Interviewer: The target sequence, from the Salmonella enterica transposase IS66, is: MREETVIGPDSCACPDCGQPLRHIRDEISERLDYIPAQFVVKRYVRPQYGCEGCQRVVSGRLPAQIIPKGIPEPGLVAQVLVSKFCDRQPLYHQQQVFARAGVELPVSTLAGWVGTACVWLMPLAELLRTELLSRPVLHADETPL

The starting minibinder, 63 residues long, is: SREEAVRANMEFFQLKKNGASRRELRRSARRVRRAFDAIGASREEGVAIMVEGLMRFLHEQAQ

This is the structural model for those sequences.
């Protein structure tokens, strides 16, 4: 499933010369997100317009909330972490599950997300005494007293 | 609320970035735990809130 948002420029007039803008091409940015039980690709379309007079290209401004290119939405990162550390699903397995859903995410990409997240999350997780990131759900003989 | 839990997580990451003492980090972690307890967060929801807080924090650092 693909959700699309079109982000046009604030004005249909060239900011430099004031002449009418014309559509020339679309600039497409896509980010992967996860909603439990299904994948959603959040696709942002920024039409680019050209000034007939001065050849300036104008496009819509991306919303301030959009994270820089190459960063997934938080829900997907959280799901990868839960699957790896709580459900004992190796990243290569998760990659295969994603591929069946039509989403190609190399294991190296998943590992990068996990690594970055763990640098920040592990200190907090250890202090919370959760089994969130570093401890599998184990046999009863390893459980708390 | 969920928003309070996200912001409590962001506070922890800010303290860690600033080099706060282990004692201060423990105090912050307790505030995070209380926020999770207040909303009854599941393990999965807790991870999602932690990640959202982290990504918001990192976004603000890039400003």
């Amino acid at each position: 499933m693909r959700e699309e948002t079109v982000i046009g420029p604030d004005s249909c007039a060239c900011p430099d010369c004031g002449q009418p803008l014309r559509h020339i091409r679309d600039e497409i940015s896509e980010r992967l997100d996860y909603i439990p039980a299904q994948f959603v690709v959040k696709r942002y379309v920024r039409p680019q317009y050209g000034c007939e007079g001065c050849q300036r290209v104008v496009s819509g401004r991306l919303p301030a909330q959009i994270i820089p290119k190459g960063i997934p939405e938080p829900g997907l990162v959280a799901q990868v972490l839960v699957s790896k550390f709580c459900d004992r699903q190796p990243l290569y397995h998760q990659q295969q599950v994603f591929a069946r859903a039509g989403v190609e995410l190399p294991v190296s990409t998943l590992a990068g997300w996990v690594g970055t997240a763990c640098v920040w999350l592990m200190p907090l997780a250890e202090l919370l005494r959760t089994e969130l990131l570093s401890r599998p759900v184990l046999h009863a003989d390893e459980t708390p007293l | 609320s969920r928003e309070e839990a996200v912001r409590a997580n962001m506070e922890f990451f800010q303290l860690k970035k600033n080099g706060a003492s282990r004692r201060e980090l423990r105090r912050s972690a307790r505030r995070v735990r209380r926020a999770f307890d207040a909303i009854g967060a599941s393990r999965e929801e807790g991870v999602a809130i932690m990640v959202e807080g982290l990504m918001r924090f990192l976004h603000e650092q890039a400003q």

Where do they meet?

Designer: On a mostly helical, hydrophobic surface. The binder's first two helices cover target Trp120, Leu121, Pro123, Leu124, Leu127 and Leu128. Its third helix shares part of that patch and extends over target Pro74, Ala78 and Val82. Every structure and every effect on binding here comes from computation, not from an experiment.

Interviewer: With the starting design as the parent, what does p.Lys16Ile + p.Phe57Ser + p.Leu58Met do?

Designer: The modelled interface deteriorates. Binder Ile16 still meets target Pro123, and Met58 keeps target Trp120 while adding Ile66. Ser57, however, loses the phenylalanine's contact with Trp120. Removing that ring is a plausible cost, though it isn't tested alone.

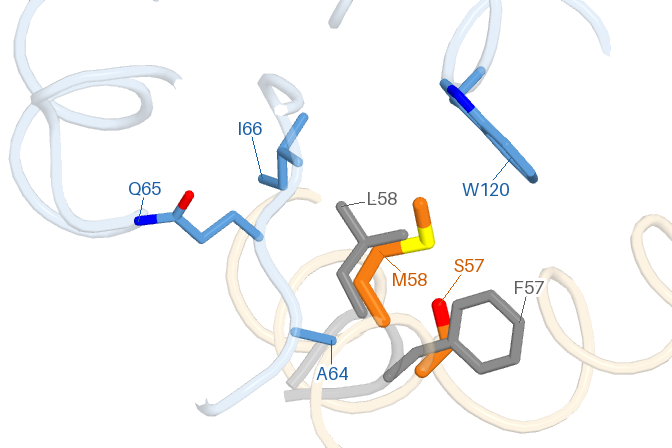
Changes p.Leu58Met + p.Phe57Ser near target Ile66 and Trp120, with the old binder overlaid on the new pose, old side chains gray, new ones orange and target residues blue. Only one of the repeated predictions is pictured each time, with dashes for its possible hydrogen bonds; a bond that most other predictions lack is treated as absent in the text.

Interviewer: What about p.Met50Tyr + p.Leu58Phe + p.His59Met?

Designer: By the model, that design is far less likely to bind. It has no reliable placement, so its contacts are unknown. The parent's Met50 lies against target Leu121 and Leu124, where a rigid tyrosine may not fit, but the other changes could also contribute.

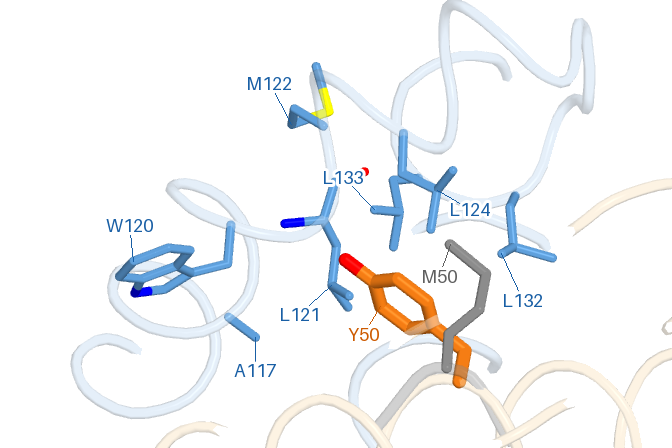
The p.Met50Tyr variant overlaid on the parent's pose, near target Leu121 and Leu124.

Interviewer: And p.Met55Ile alone?

Designer: The modelled interface gets worse. Met55, on the binder's third helix, reaches target Ile67 and Pro74, whereas isoleucine keeps only Pro74. The shorter, branched side chain probably lacks the reach.

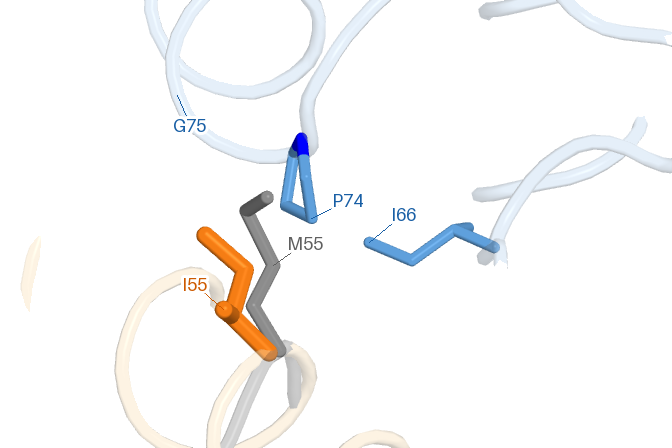
Change p.Met55Ile beside target Ile66, Pro74 and Gly75, with the old binder overlaid on the new pose.

Interviewer: How does p.Phe13Pro + p.Val51Asn fare?

Designer: Binding becomes much less likely, by the model, and no dependable pose emerges. In the parent, Phe13 covers target Trp120, Leu121 and Leu124, while Val51 meets target Pro74, Val77 and Ala78. Proline could disrupt the first helix, and asparagine brings a polar group to a nonpolar patch. Either might be responsible.

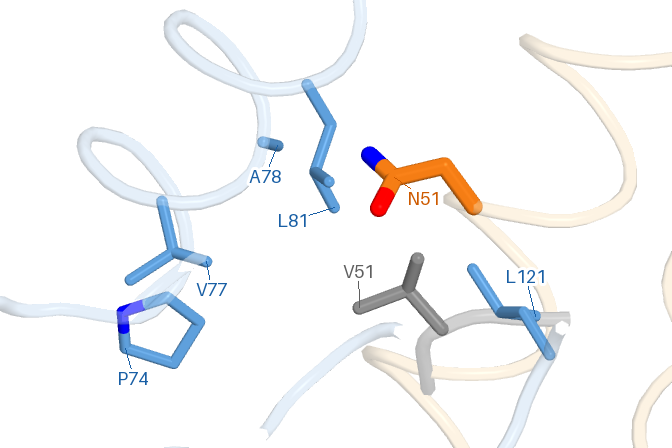
Change p.Val51Asn among target Pro74, Val77 and Ala78.

Interviewer: What happens with p.Phe12Glu?

Designer: The modelled interface deteriorates sharply, and the binder's placement becomes uncertain. Phe12, on its first helix, rests against target Pro123, Leu124 and Leu127. Glutamate presumably gives up that hydrophobic cover and brings a charge that is costly to bury.

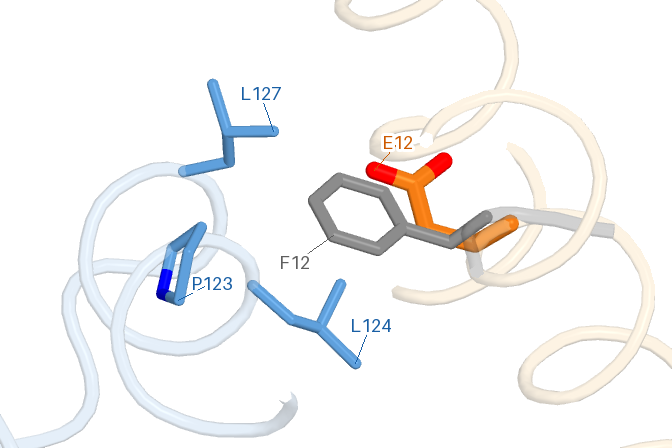
Change p.Phe12Glu beside target Pro123, Leu124 and Leu127.

Interviewer: And p.Lys16Arg + p.Leu54Glu + p.Phe57Met?

Designer: The modelled interface holds about level, so the parent stays. Binder Arg16 adds a hydrogen bond to the backbone of target Val119, Glu54 keeps target Trp120 and Leu121 but loses Ala117, and Met57 stays on Trp120. Elsewhere, binder Arg30 gains a salt bridge to target Glu131, but like charges approach each other and some hydrophobic contacts go. Gains and losses may cancel.

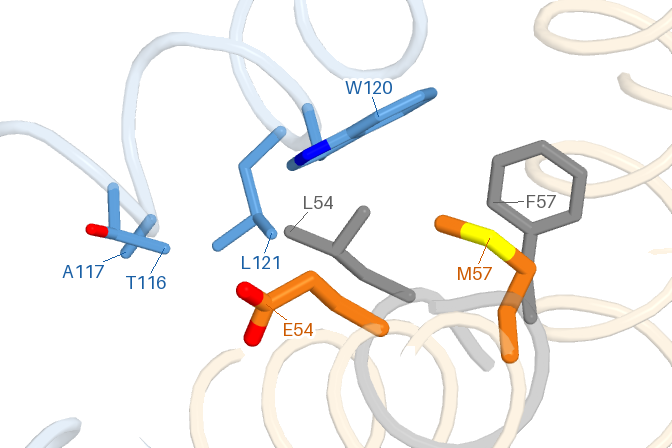
Changes p.Leu54Glu + p.Phe57Met near target Ala117, Trp120 and Leu121.

Interviewer: What comes of p.Ala48Arg + p.Arg56Asp + p.Phe57Tyr?

Designer: The modelled interface improves, and this design becomes the parent. Binder Ala48 only grazes target Ala78, while arginine hydrogen-bonds to target Gln79 and lies against Val82. Tyr57 keeps a ring on target Trp120, and position 56 makes no lasting contact either way. Binder Ala62 also gains a backbone hydrogen bond to target Arg61. The added reach at 48 may help, but the three changes share the credit.

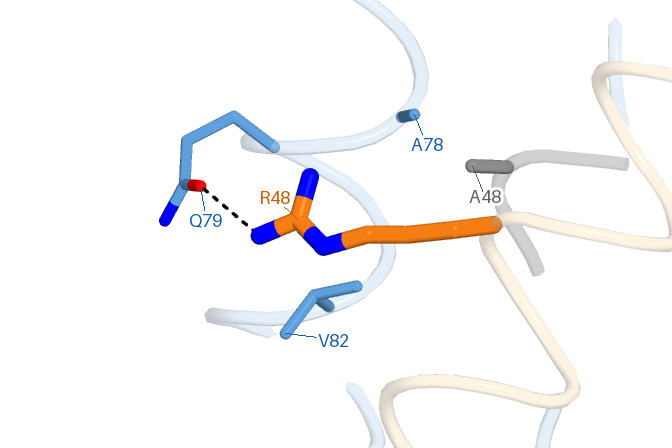
Change p.Ala48Arg beside target Ala78, Gln79 and Val82.

Interviewer: From that parent, what does p.Leu25Gln + p.Arg48Trp do?

Designer: It makes binding more likely, by the model, and both changes carry forward. Trp48 trades arginine's hydrogen bond and Val82 contact for a seat across target Gly75, Ala78 and Gln79. Small glycine and alanine residues leave a shallow surface that plausibly suits a broad ring. Binder position 25 just brushes target Leu127, before and after.

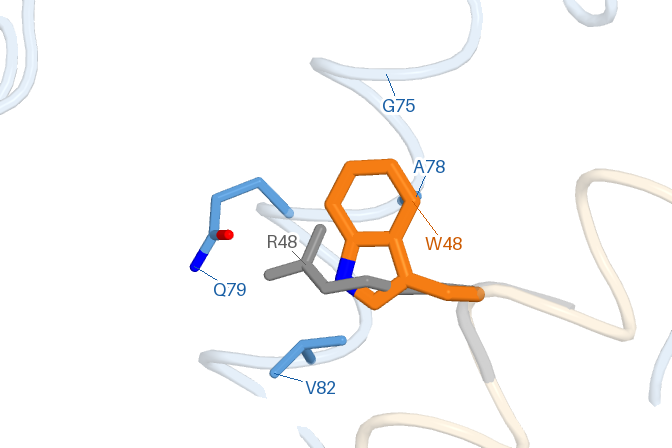
Change p.Arg48Trp beside target Gly75, Ala78 and Gln79.

Interviewer: What about p.Glu44Asp + p.Val51Tyr + p.Leu58Gln?

Designer: The modelled interface deteriorates greatly. Binder Tyr51 touches much more than valine does, including target Ile66, Leu81 and Ala117, and Asp44 keeps target Val82 and Cys86. Yet Gln58 leaves target Trp120, and binder Met50 loses target Leu121. The bulky tyrosine may wedge the surfaces apart, so extra contacts need not mean a better fit.

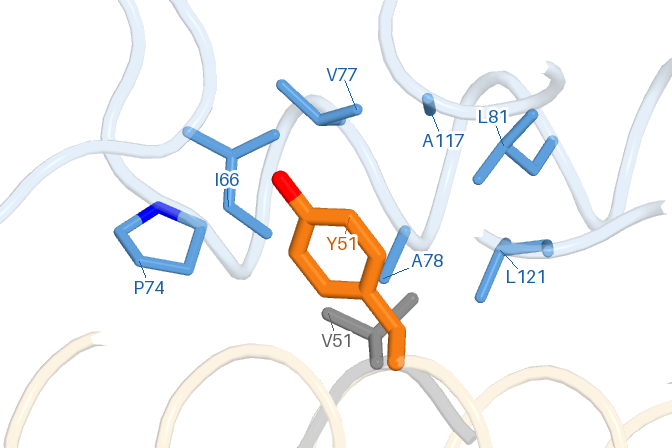
Change p.Val51Tyr among target Ile66, Pro74, Ala78 and Leu81.

Interviewer: And p.Val32Ile + p.Glu44Asp?

Designer: This design is less likely to bind, by the model. Ile32, on the second helix, keeps target Leu128 and adds Leu124. Asp44 avoids the like charge of target Asp87 but loses Cys86. Binder Phe13 and Phe36 also lose target Leu121 and Leu128 respectively, suggesting that these conservative changes disturb nearby packing.

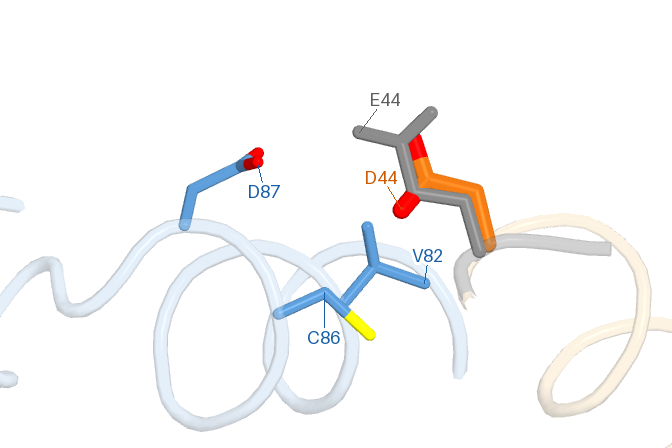
Change p.Glu44Asp near target Val82, Cys86 and Asp87.

Interviewer: How does p.Glu44Met + p.Leu58Met + p.Gln63Met turn out?

Designer: Much less likely to bind, by the model. The parent's Glu44 meets target Val82 and Cys86, its Leu58 meets target Trp120, and its terminal Gln63 skims target Arg61. The variant has no trustworthy pose, so contacts can't tell us which methionine matters.

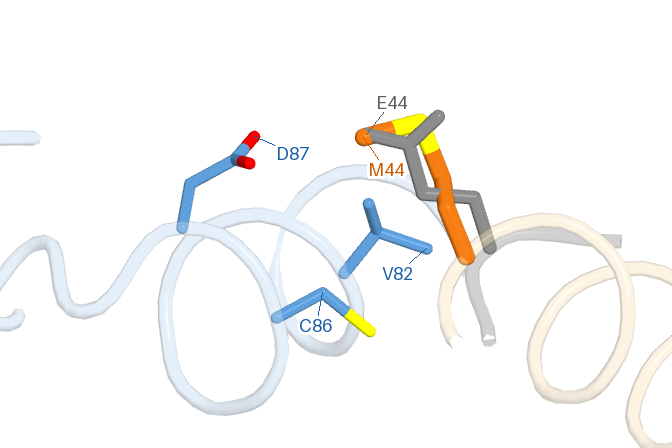
Change p.Glu44Met near target Val82, Cys86 and Asp87.

Interviewer: What does p.Leu54Met do by itself?

Designer: The modelled interface deteriorates severely. Methionine keeps leucine's contacts with target Ile66 and Trp120 and adds Leu121, so local contacts don't explain it. Farther away, binder Arg33 loses its packing and hydrogen bond with target Leu128, and Val47 loses target Leu81. Perhaps the whole binder shifts.

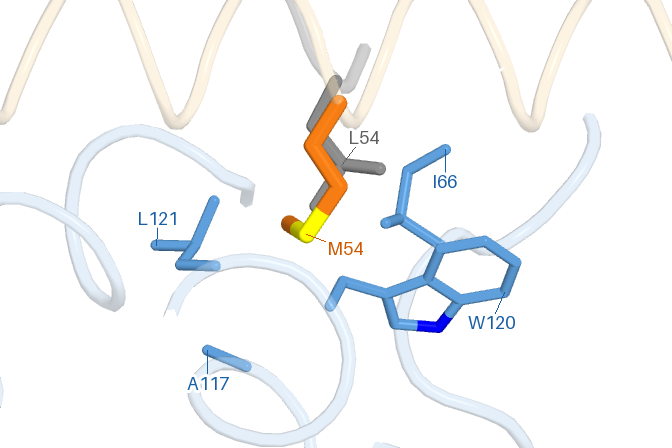
Change p.Leu54Met among target Ile66, Trp120 and Leu121.

Interviewer: And p.Lys17Glu by itself?

Designer: The modelled interface improves, giving a new parent. Lys17, on the first helix, touches target Trp120 in the starting design but has no consistent contact by this stage. Glutamate does settle against that ring. No salt bridge appears, so the benefit may come from packing by its carbon stem, though a broader charge effect is possible.

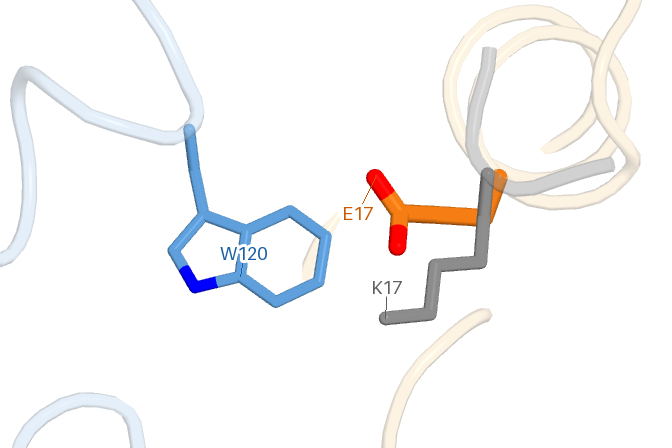
Change p.Lys17Glu beside target Trp120.

Interviewer: What follows from p.Val32Gln + p.Trp48Phe + p.Tyr57Arg?

Designer: By the model, binding is far less likely, and the pose is unresolved. Glutamine replaces a valine facing target Leu124 and Leu128, phenylalanine shrinks the ring over target Gly75, Ala78 and Gln79, and arginine removes an aromatic partner of target Trp120. Any of these could hurt.

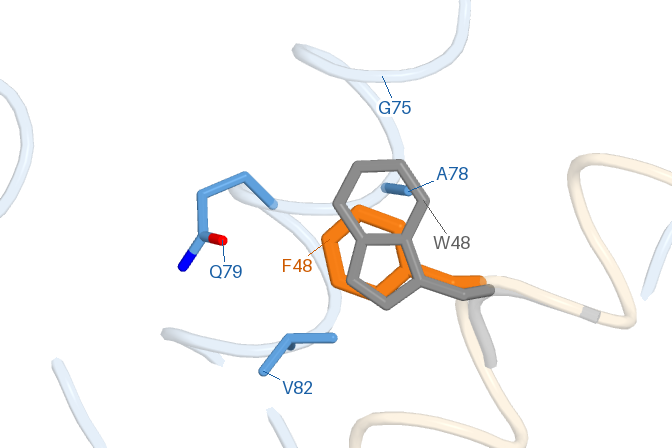
Change p.Trp48Phe near target Gly75, Ala78 and Gln79.

Interviewer: What about p.Trp48Ile alone?

Designer: The modelled interface deteriorates. Isoleucine loses target Gly75, Ala78 and Gln79 and only grazes Val82. This isolates the binder's position 48 and suggests that being hydrophobic isn't enough there: the side chain also needs breadth and reach.

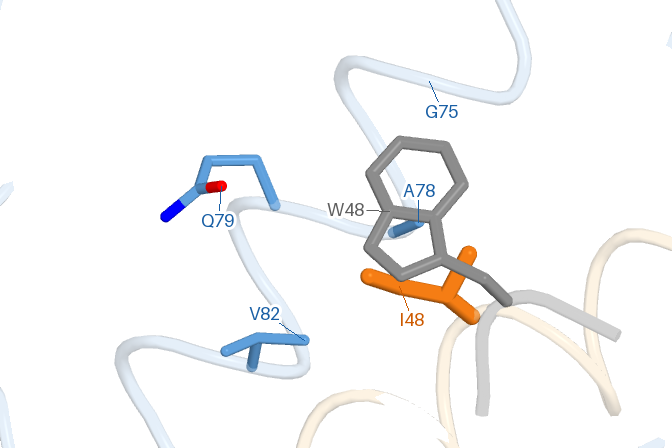
Change p.Trp48Ile near target Gly75, Ala78, Gln79 and Val82.

Interviewer: And p.Gln25Leu + p.Trp48Arg?

Designer: That reversal leaves the design less likely to bind, by the model. Arg48 regains target Gln79's hydrogen bond and Val82 but uncovers Gly75 and Ala78, while Leu25 scarcely reaches target Leu127. A new salt bridge from binder Arg26 to target Glu131 apparently doesn't compensate.

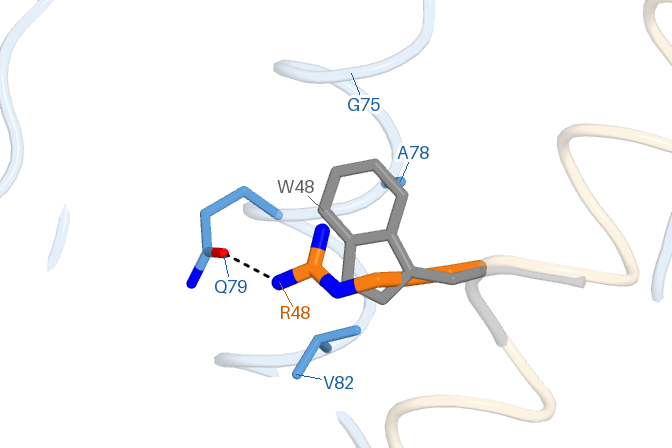
Change p.Trp48Arg beside target Gly75, Ala78, Gln79 and Val82.

Interviewer: How about p.Trp48Arg + p.Asp56Gln?

Designer: Again the modelled interface worsens. Arginine makes the same exchange of contacts, and binder position 56 has no stable target partner as either residue. That points toward the missing tryptophan, although an indirect effect from 56 remains possible.

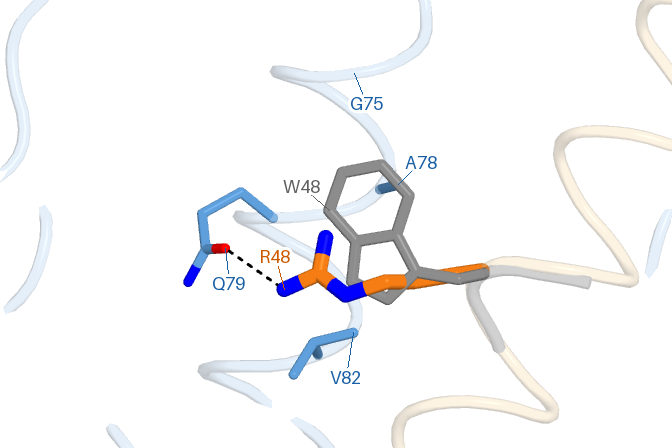
Change p.Trp48Arg with target Gly75, Ala78, Gln79 and Val82.

Interviewer: What does p.Arg33Lys + p.Val51Leu + p.Leu54Asp give?

Designer: A design far less likely to bind, by the model, with no credible placement. The parent's Arg33 brushes target Leu128, its Val51 sits on target Ala78, and its Leu54 on target Trp120. Leucine may crowd position 51, and aspartate is short and poorly suited to helices. Charge alone is a doubtful explanation, since an earlier combination tolerates Glu54.

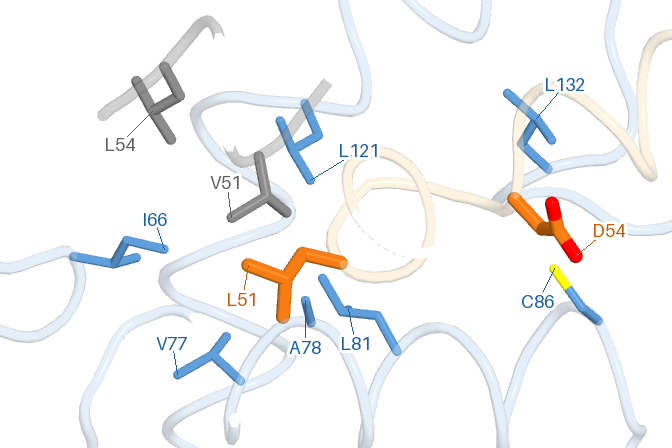
Changes p.Val51Leu + p.Leu54Asp overlaid on the parent's pose, near target Ile66, Ala78 and Leu121.

Interviewer: And p.Ala38Glu + p.Trp48Arg?

Designer: The modelled interface deteriorates. Binder position 38 has no regular target contact before or after, and Arg48 again bonds to target Gln79 while giving up Gly75 and Ala78. Binder Leu54 and Leu58 pick up target Ile66, seemingly without offsetting the lost ring.

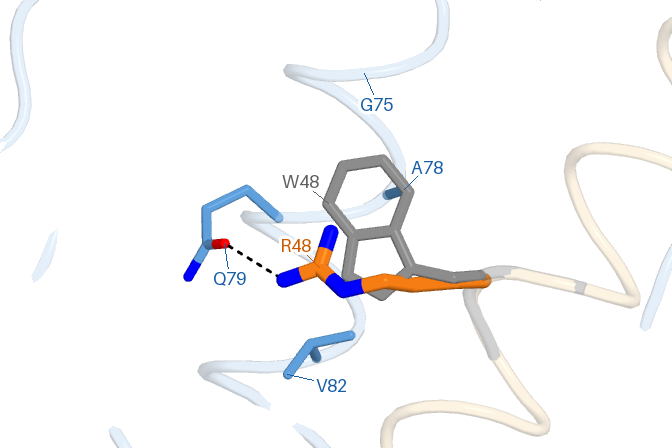
Change p.Trp48Arg near target Gly75, Ala78, Gln79 and Val82.

Interviewer: Which design comes out best overall?

Designer: The one carrying p.Lys17Glu + p.Leu25Gln + p.Ala48Trp + p.Arg56Asp + p.Phe57Tyr. By the model, it is far more likely to bind than the starting design, and its interface is predicted with confidence.

Its sequence is: SREEAVRANMEFFQLKENGASRREQRRSARRVRRAFDAIGASREEGVWIMVEGLMDYLHEQAQ

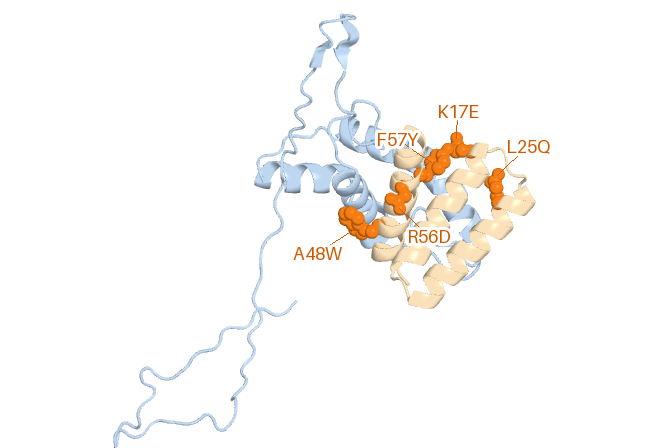
The whole final complex, with the target pale blue, the binder pale orange and side chains that differ from the start as orange spheres.

Interviewer: So what does this target want from a binder?

Designer: The predictions favor closely fitted hydrophobic cover. Binder Phe12, Phe13, Val32, Phe36 and Met50 cover target Leu121, Leu124, Leu127 and Leu128, with the most direct evidence for Phe12. Target Trp120 is surrounded by binder Phe13, Glu17, Leu54, Tyr57 and Leu58. There, single changes favor glutamate over lysine at 17 and leucine over methionine at 54.

On the neighboring patch, the predictions favor broad tryptophan at binder position 48 over target Gly75, Ala78 and Gln79, long methionine at 55 reaching target Pro74, and probably compact valine at 51, although its replacements all come with other changes. Binder Gln25 and Asp56 have no demonstrated benefit of their own.

They disfavor an acidic residue at 12, isoleucine at 48 or 55, and designs that trade the ring at 48 for arginine's hydrogen bond. Above all, they argue against gaining contacts at one position while loosening the packing elsewhere.